# A nanobody at the surface of a RelE/ParE toxin

Our target is a RelE/ParE family protein from Campylobacterota, the toxin component of a toxin-antitoxin system. The sequence we work with may be a single domain of it.

Target sequence: MKIIKNISFDDNLLSILKYISKDSISRAKNFKNQLDKKIKNIPNMPFKARQSIHFNDIFVRDLIFKGYTIPYLIDEDLDVIVILDIFKWQTR

The site combines strands and loops. The target's strands contribute K2, I4, L73, I74, D75, V80 and V82, and its loops contribute N6, H54, F55, D57, F59, E76, D77, L78 and L84. So we have hydrophobic side chains right beside a cluster of acids.

Our starting binder is a nanobody of 116 residues: QLQLVESGGGLVQAGGSLRLSCTASGSAYSMGWFRQGPGKEREFVAVIYIQFGVTYYVDSVKGRFTISRDNAKNTLYLQMNSLKSEDTAVYYCAAKIKPNTGLYYWGKGTRVTVSS

In silico complex, binder last:
Amino acid sequence: MKIIKNISFDDNLLSILKYISKDSISRAKNFKNQLDKKIKNIPNMPFKARQSIHFNDIFVRDLIFKGYTIPYLIDEDLDVIVILDIFKWQTR
Amino acid sequence: QLQLVESGGGLVQAGGSLRLSCTASGSAYSMGWFRQGPGKEREFVAVIYIQFGVTYYVDSVKGRFTISRDNAKNTLYLQMNSLKSEDTAVYYCAAKIKPNTGLYYWGKGTRVTVSS
């Protein structure tokens, strides 16, 4: 499966990395590296994560990483995973 | 039953541009474009996921083609720039009402011919 990333994910990830970097550049780099590995692993078991509580769609799953939520869409017909967003779930 | 009507096909010189349109009779989960070149199987070109506004393209058209949608008119567009002879095909609008069913609704197609 190919992994494609929504612009919202890219923009929000950059904001999160900037926030972490104010405390530690090393922690921000580690956060990104670990997240990249988690995302690259999604195609091995696409339905392993729970159905997203933020979308009413069984094909949208929530990857949880260090208190952040990364919703992603599974399109088996086109053999694609779409990373939709990244956010900290408190109030949306 | 979802109905799809394409338009905008024609003859264009290599390096030129065309814009295809597809009007849908109802709502869809995703809409996109496929094409079938002479002696080839139908192949995926581009898709838009309506709820999310996310687009995806086959590698051969990335950067040259842009898929977009006018929600008010329920119309899907494919802007094709920097056209090549390899882009010659019948272009089909396609839609899915539900994800992951393997079932597409299809338009009748519109022919695009790119001359050198």

Numbering runs sequentially along each chain, without an antibody scheme. All structures and binding effects here are computed, not measured. In each round, a script makes a few changes to the running best, and the variant takes over only if it is predicted to be better.

## The middle of the site, around target L73 and D75

We begin with the binder carrying Y49V/N100W, which is predicted to fall far short of the starting design. Originally, binder Y49 lies against target L73, D75 and V82 and hydrogen-bonds to D75, while binder N100 bonds to the backbone of target I74 and E76. The variant cannot be placed reliably, so we have no new contacts to read. Plausibly, valine is too short for the first job and tryptophan too bulky for the second.

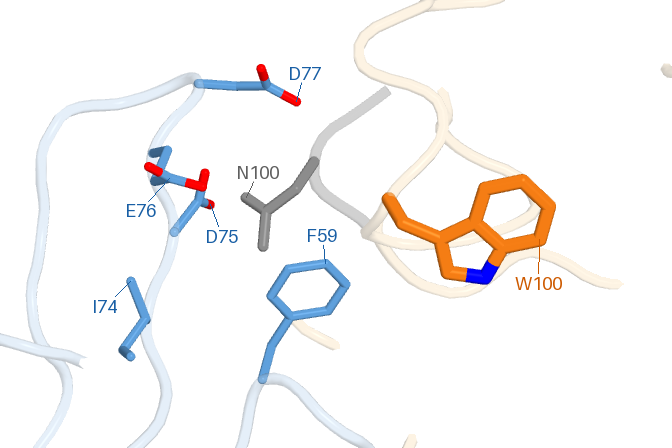
N100W, with the variant laid onto the earlier pose near target F59 and I74 to D77; the old side chain is gray, the new one orange and the target's residues blue. Throughout, dashed lines are the polar contacts of just the one model drawn; the text counts only contacts that most of the models share.

In round two, variant Y49H/F52W behaves in the model as a weaker binder. Histidine keeps only the contact with target L73. Binder F52 rests on target F55, L73 and L84, whereas tryptophan lies along F55, N56 and D57 and bonds to the F55 backbone. The whole binder shifts, and its V47 and V54 lose their contacts, which may outweigh the new ones.

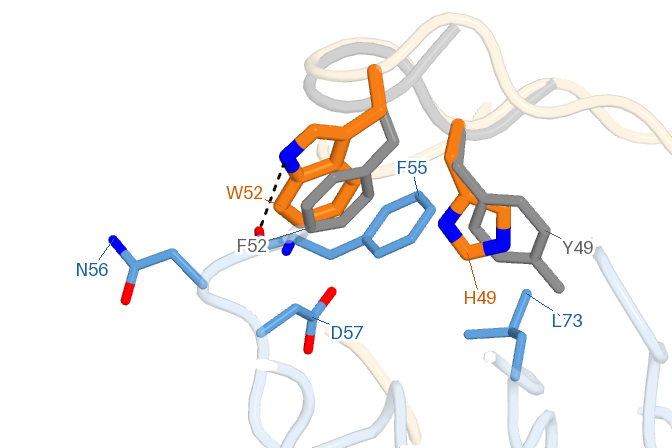
F52W and Y49H near target F55, N56, D57 and L73, with the old binder laid onto the new pose.

For Y49R/V54F/Y56W, the predicted interface is likely worse than that of the running best. Arginine gives up the tyrosine's contacts for a salt bridge with target D57. Binder position 54 moves from target N6 and V82 to F55 and L84, and position 56 trades target K2 and V80 for L73 and V82. The pose shifts again, perhaps because the original one cannot accommodate these side chains together.

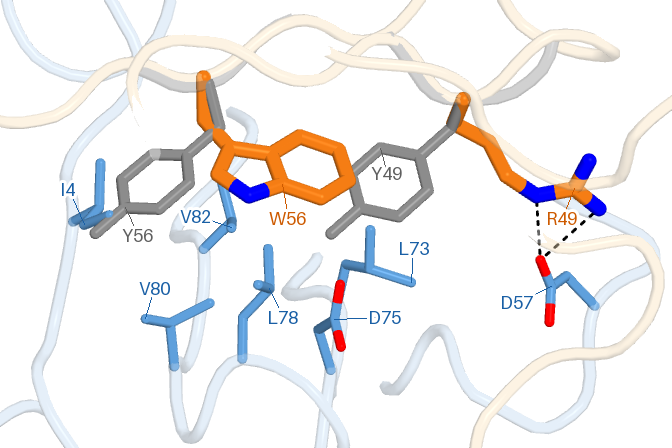
Y56W and Y49R among target I4, D57, L73, D75 and V82, with the old binder laid onto the new pose.

## The binder's long loop and the target's strands

Now take the binder carrying Y29N/P99Y/Y104W, which is predicted to outperform the running best. In the binder's long third loop, position 99 exchanges a contact with target F59 for one with L73, and W104 settles against target L78, which tyrosine only grazes. Binder position 29 loses its hydrogen bond to target D57. Covering two leucines with aromatic rings may more than repay that loss. We carry all three changes forward.

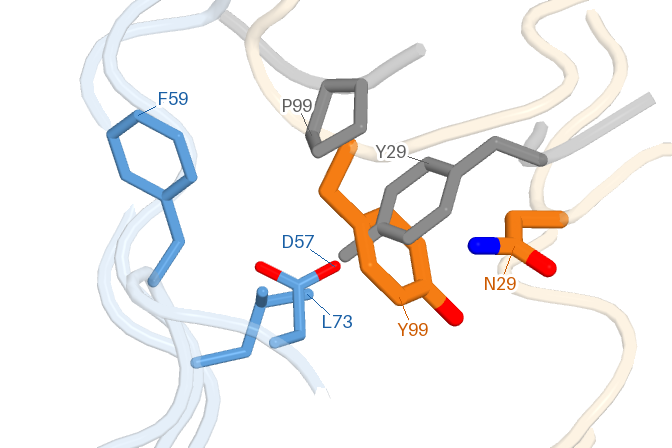
P99Y and Y29N beside target D57, F59 and L73.

In round five, T55I/Y56W/K96I is modelled as roughly equivalent to the running best. Binder W56 keeps the contacts with target K2, I4 and V80 and adds L78, while binder I55 makes no lasting contact. Isoleucine at 96 still touches target D77 but cannot form the lysine's salt bridge. A gain and a loss may cancel, or neither may matter much. We keep none of these changes.

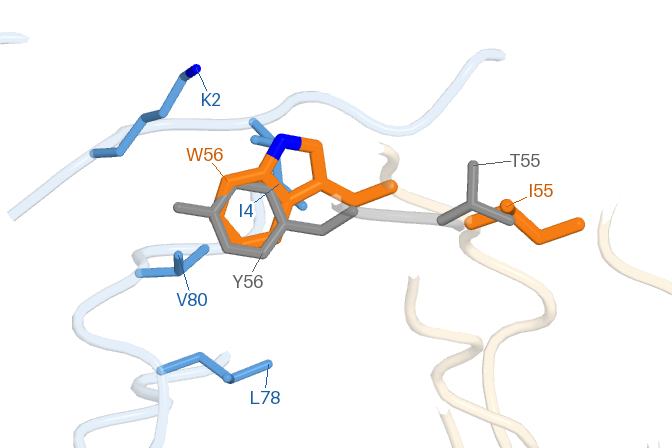
Y56W and T55I with target K2, I4, L78 and V80.

The computed interface for V54L/Y99N is likely poorer than that of the running best. Leucine at 54 meets the same target residues as valine, N6 and V82. Asparagine at 99, however, only brushes target L73, where the tyrosine makes real contact. Losing that ring is the more visible explanation, though we cannot clear the leucine.

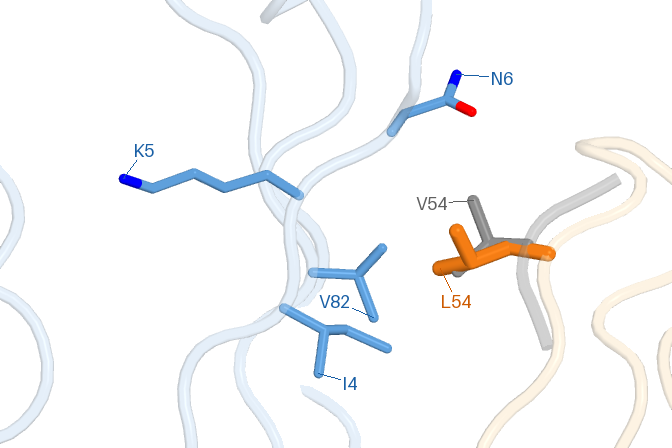
V54L next to target I4, K5, N6 and V82.

## The target's stretch from D75 to L78

Next comes the binder carrying K96R/G102L/W104S, which is expected to underperform the running best. Arginine bridges to both target D75 and D77, where lysine reaches only D77, and binder L102 now presses on D77 too. But serine gives up target L78, and binder N100, itself unchanged, loses its bonds to the backbone of target I74 and E76. Notice that a change in a loop can cost its neighbours their contacts.

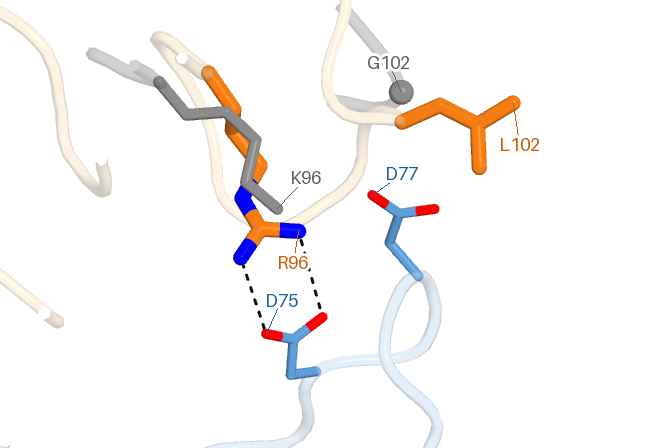
K96R and G102L facing target D75 and D77.

Variant V47T/G102Q comes out of the prediction as a compromised binder. Threonine still meets target L78, though with a more polar surface, and glutamine, like glycine, hardly reaches target D77. Once more, binder N100 loses its bonds to the target backbone. Both replacements of G102 share this loss, which suggests that glycine lets the loop take the shape N100 needs.

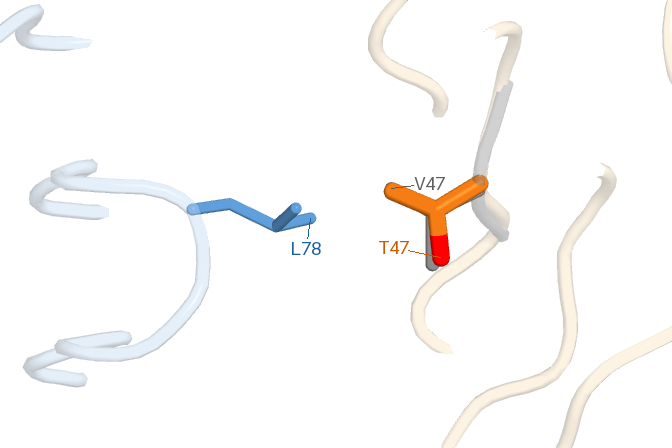
V47T beside target L78.

With N29D/Y49F/N100E, the modelled interface is likely worse than the running best's. Binder position 29 stays out of steady contact. Phenylalanine preserves the packing at 49 and adds target L78, but has no hydroxyl to offer D75. Glutamate at 100 loses all the asparagine's contacts, possibly repelled by the target's acids, and binder Y99 slides off target L73.

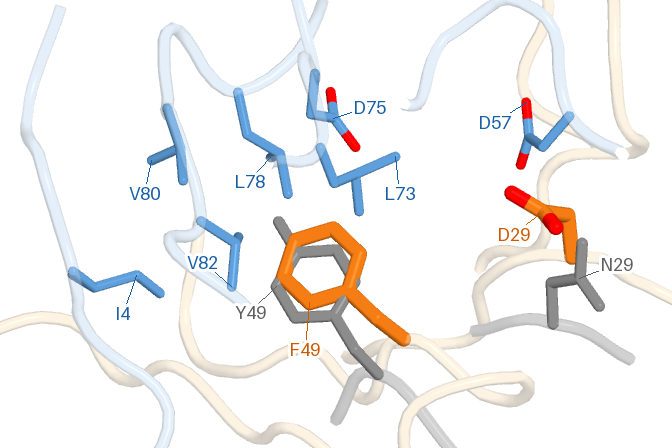
Y49F and N29D with target D57, L73, D75, L78 and V82.

Round ten gives us the binder carrying Y49R/T101N, predicted to bind less well than the running best. Arginine forms salt bridges with target D75 and D77 but abandons L73 and V82, and binder position 101 loses its faint touch on D77. The pose shifts, taking binder F52 off target F55 and L84. Charge pairing seems a poor substitute for a ring at 49.

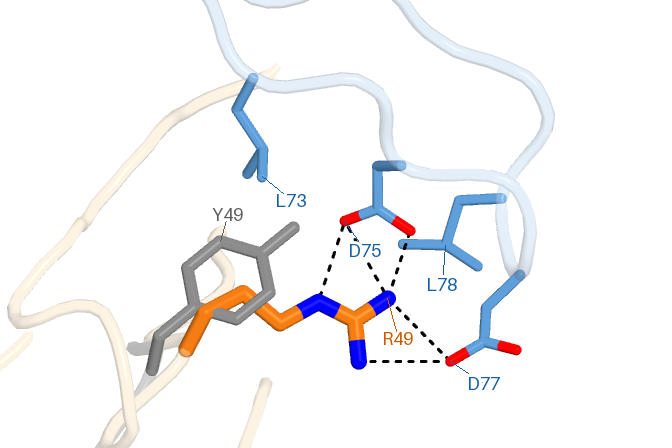
Y49R near target L73, D75, D77 and L78, with the old binder laid onto the new pose.

## The edge at target F55 and D57

Variant S30I/Q51R behaves in the model as an improved binder. Glutamine at 51 only skims target F55, whereas arginine lies against it and hydrogen-bonds to its backbone, a good use of a long side chain with a donor at the tip. Binder I30 just reaches target D75, and binder Y99 adds contacts with target D57 and F59. Arginine is the tempting explanation, but the changes arrive together, and we keep both.

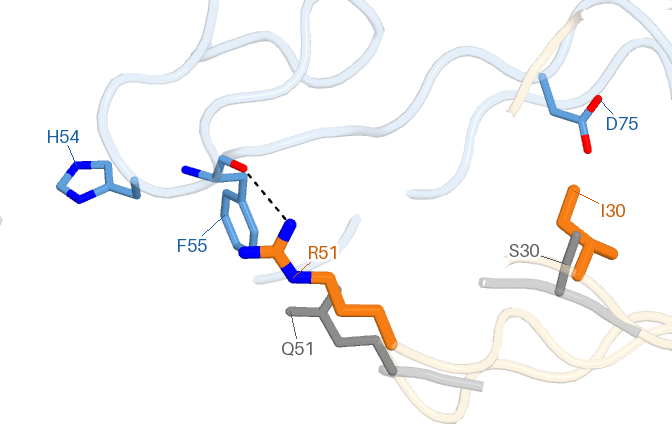
Q51R and S30I with target H54, F55 and D75.

The predicted interface for N29K/I97V is likely better than that of the running best. Binder K29 comes marginally within reach of target D57, and position 97 has no steady contact before or after. A positive charge near an acid might help, but the contacts do not really explain this gain. Both changes go forward.

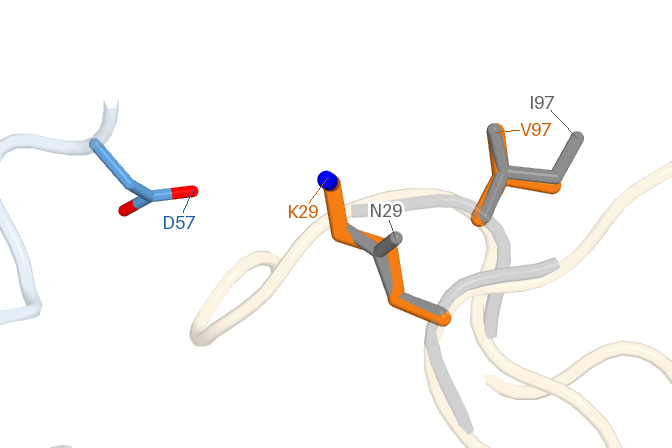
N29K and I97V with target D57.

## Polar contacts at target E76, D77 and N6

Consider now the binder carrying N100R/T101G, which is predicted to trail the running best. Arginine stays against target F59 and E76 and gains a salt bridge with E76, but the bonds to the backbone of I74 and E76 disappear. Glycine at 101 retains the main-chain bond to target D77. The short amide's fit may be worth more here than an added charge pair.

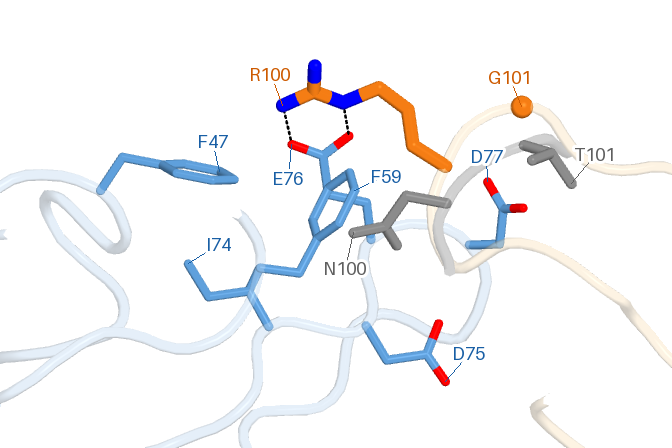
N100R and T101G near target F59, I74, E76 and D77.

In round fourteen, V54N/K96H is modelled as a weaker binder. Asparagine adds hydrogen bonds to target N6 and the K5 backbone, but drops the valine's contact with I4. Histidine replaces the salt bridge to target D77 with a hydrogen bond. Polar groups must shed water to pair up, so the new bonds may bring little net gain.

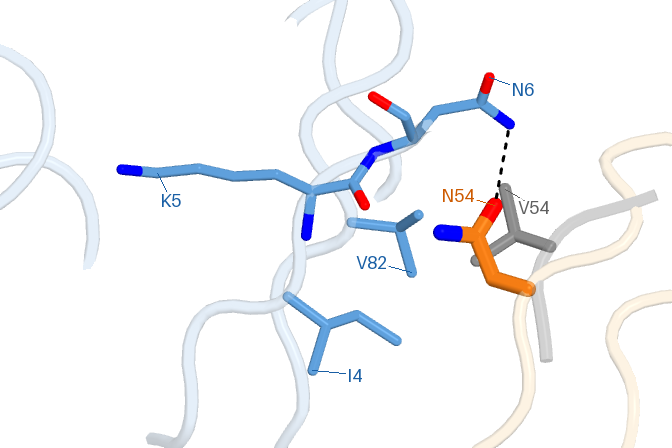
V54N alongside target I4, K5, N6 and V82.

## Hydrophobic contacts at target F59, L78 and L84

For Y99L/W104Y, the computed interface is likely far worse than that of the running best. Leucine keeps target D57 and L73 but loses F59, and tyrosine at 104 scarcely reaches target L78. Binder G102 also loses its backbone bond to target D77. This fits round four: large rings at these two positions appear to help, although we cannot divide the credit.

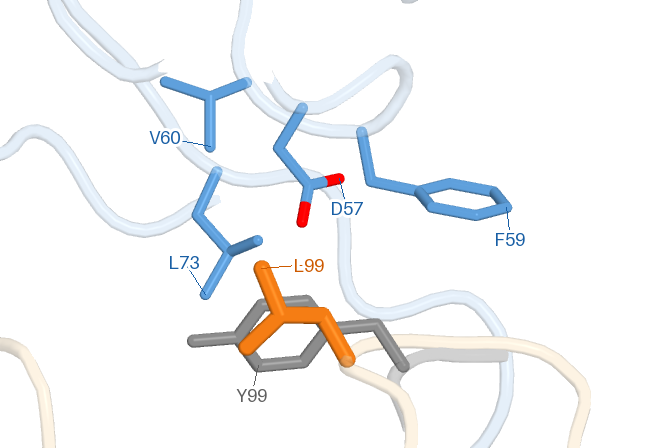
Y99L among target D57, F59, V60 and L73.

The binder carrying I30V/F52E/T101V is expected to underperform the running best. Binder position 30 loses its slight touch on target D75. Glutamate at 52 keeps target L84 but loses F55, and puts a charge on a hydrophobic patch. Valine at 101 leans on target E76 in place of the backbone bond to D77, and binder N100 again lets go of the target backbone. Any of these could contribute.

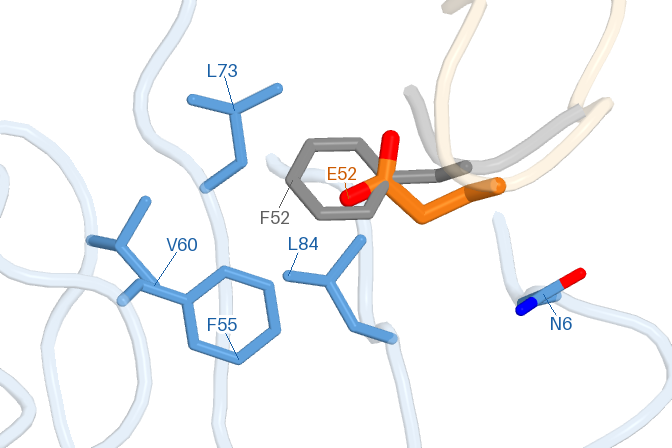
F52E near target F55, L73 and L84.

Variant F52M/Y56L/Y99Q behaves in the prediction as a severely compromised binder. Methionine keeps target F55 and L84 and even adds L73. But leucine at 56 loses target K2 and V80, holding only I4, and glutamine at 99 retains only target F59. Three aromatic rings go at once, and their broad surfaces are probably hard to replace.

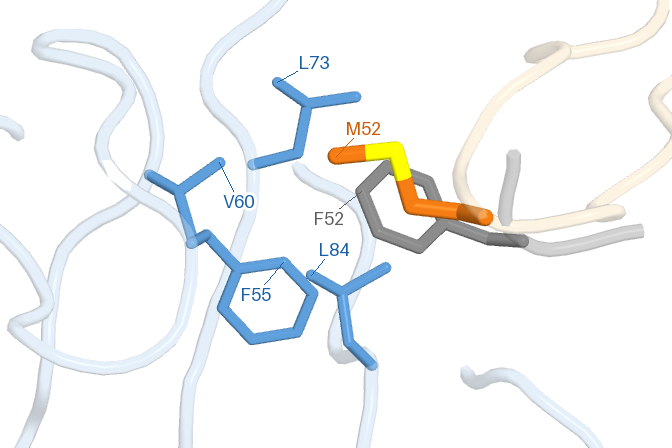
F52M with target F55, V60, L73 and L84.

The modelled interface for F52Y/K96R is likely much worse than the running best's. Tyrosine meets target F55 and L84 just as phenylalanine does, and arginine adds a salt bridge with target D75 to the one with D77. These contacts do not account for so large a drop. Even conservative changes can be costly.

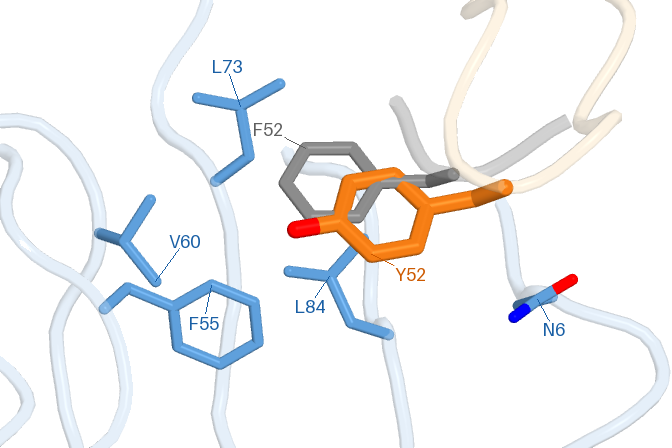
F52Y beside target N6, F55, L73 and L84.

Now we have the binder carrying Y49W/N100Y, predicted to fall below the running best. Tryptophan keeps the hydrogen bond to target D75 and spreads onto I4, L78 and V80, while binder W104 loses L78. Tyrosine at 100 touches only target F59 and makes no bonds to the backbone. Wider coverage at 49 apparently fails to offset those losses.

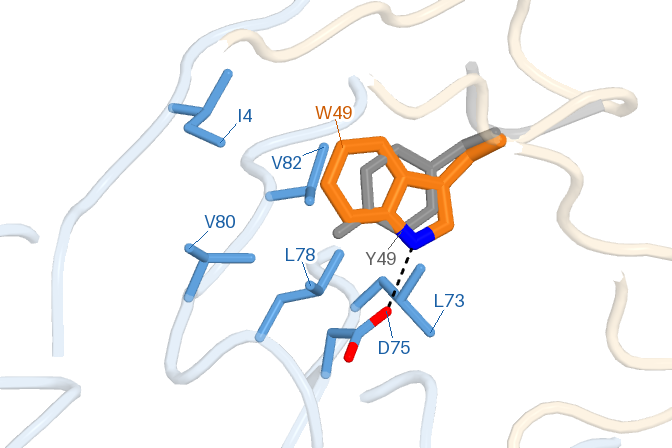
Y49W among target I4, L73, D75, L78, V80 and V82.

## The interface as a whole

The overall best is the design from round twelve, predicted to be far better than the start, with a confidently modelled interface. Relative to the start, it carries Y29K/S30I/Q51R/I97V/P99Y/Y104W.

Final sequence: QLQLVESGGGLVQAGGSLRLSCTASGSAKIMGWFRQGPGKEREFVAVIYIRFGVTYYVDSVKGRFTISRDNAKNTLYLQMNSLKSEDTAVYYCAAKVKYNTGLWYWGKGTRVTVSS

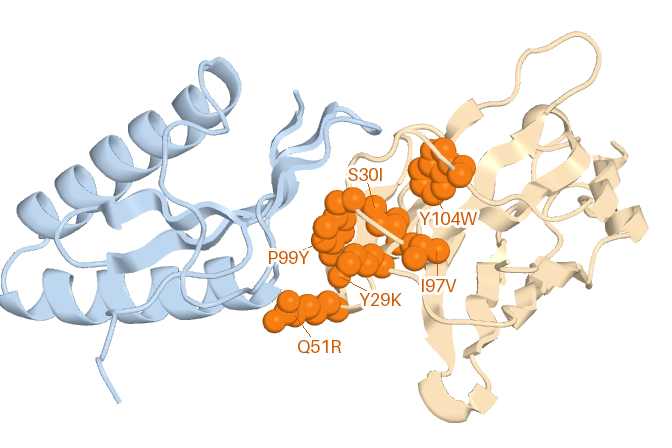
The whole final complex, with the target pale blue, the binder pale orange and the side chains that differ from the start as orange spheres.

So what does this target want? Every round combines changes, so our reading of each position is an inference. At the centre, the predictions favor tyrosine at binder position 49, covering target L73 and V82 while bonding to D75. Around it they favor aromatic side chains: binder F52 on target F55 and L84, binder Y56 on target K2, I4 and V80, binder Y99 on target D57, F59 and L73, and binder W104 joining F44 on target L78. Tryptophan may also be tolerated at 56, while compact valines suit binder positions 47 and 54.

Along the target's acidic stretch, they favor a small amide at binder position 100, bonded to the backbone of target I74 and E76, with binder T101 and G102 offering their main chain to target D77. Positive charge appears welcome at binder positions 29 and 51. Binder K96 pairs with target D77, although one variant without that salt bridge fares about as well.

The predictions argue against stripping away the rings, putting a charge at binder position 49 or a polar group at 52, and enlarging G102. Nor do they reward salt bridges for their own sake: every variant with arginine at binder position 49, 96 or 100 gains one and still fares worse. What they favor is broad aromatic cover on the target's hydrophobic residues, with the hydrogen bonds to its backbone left intact.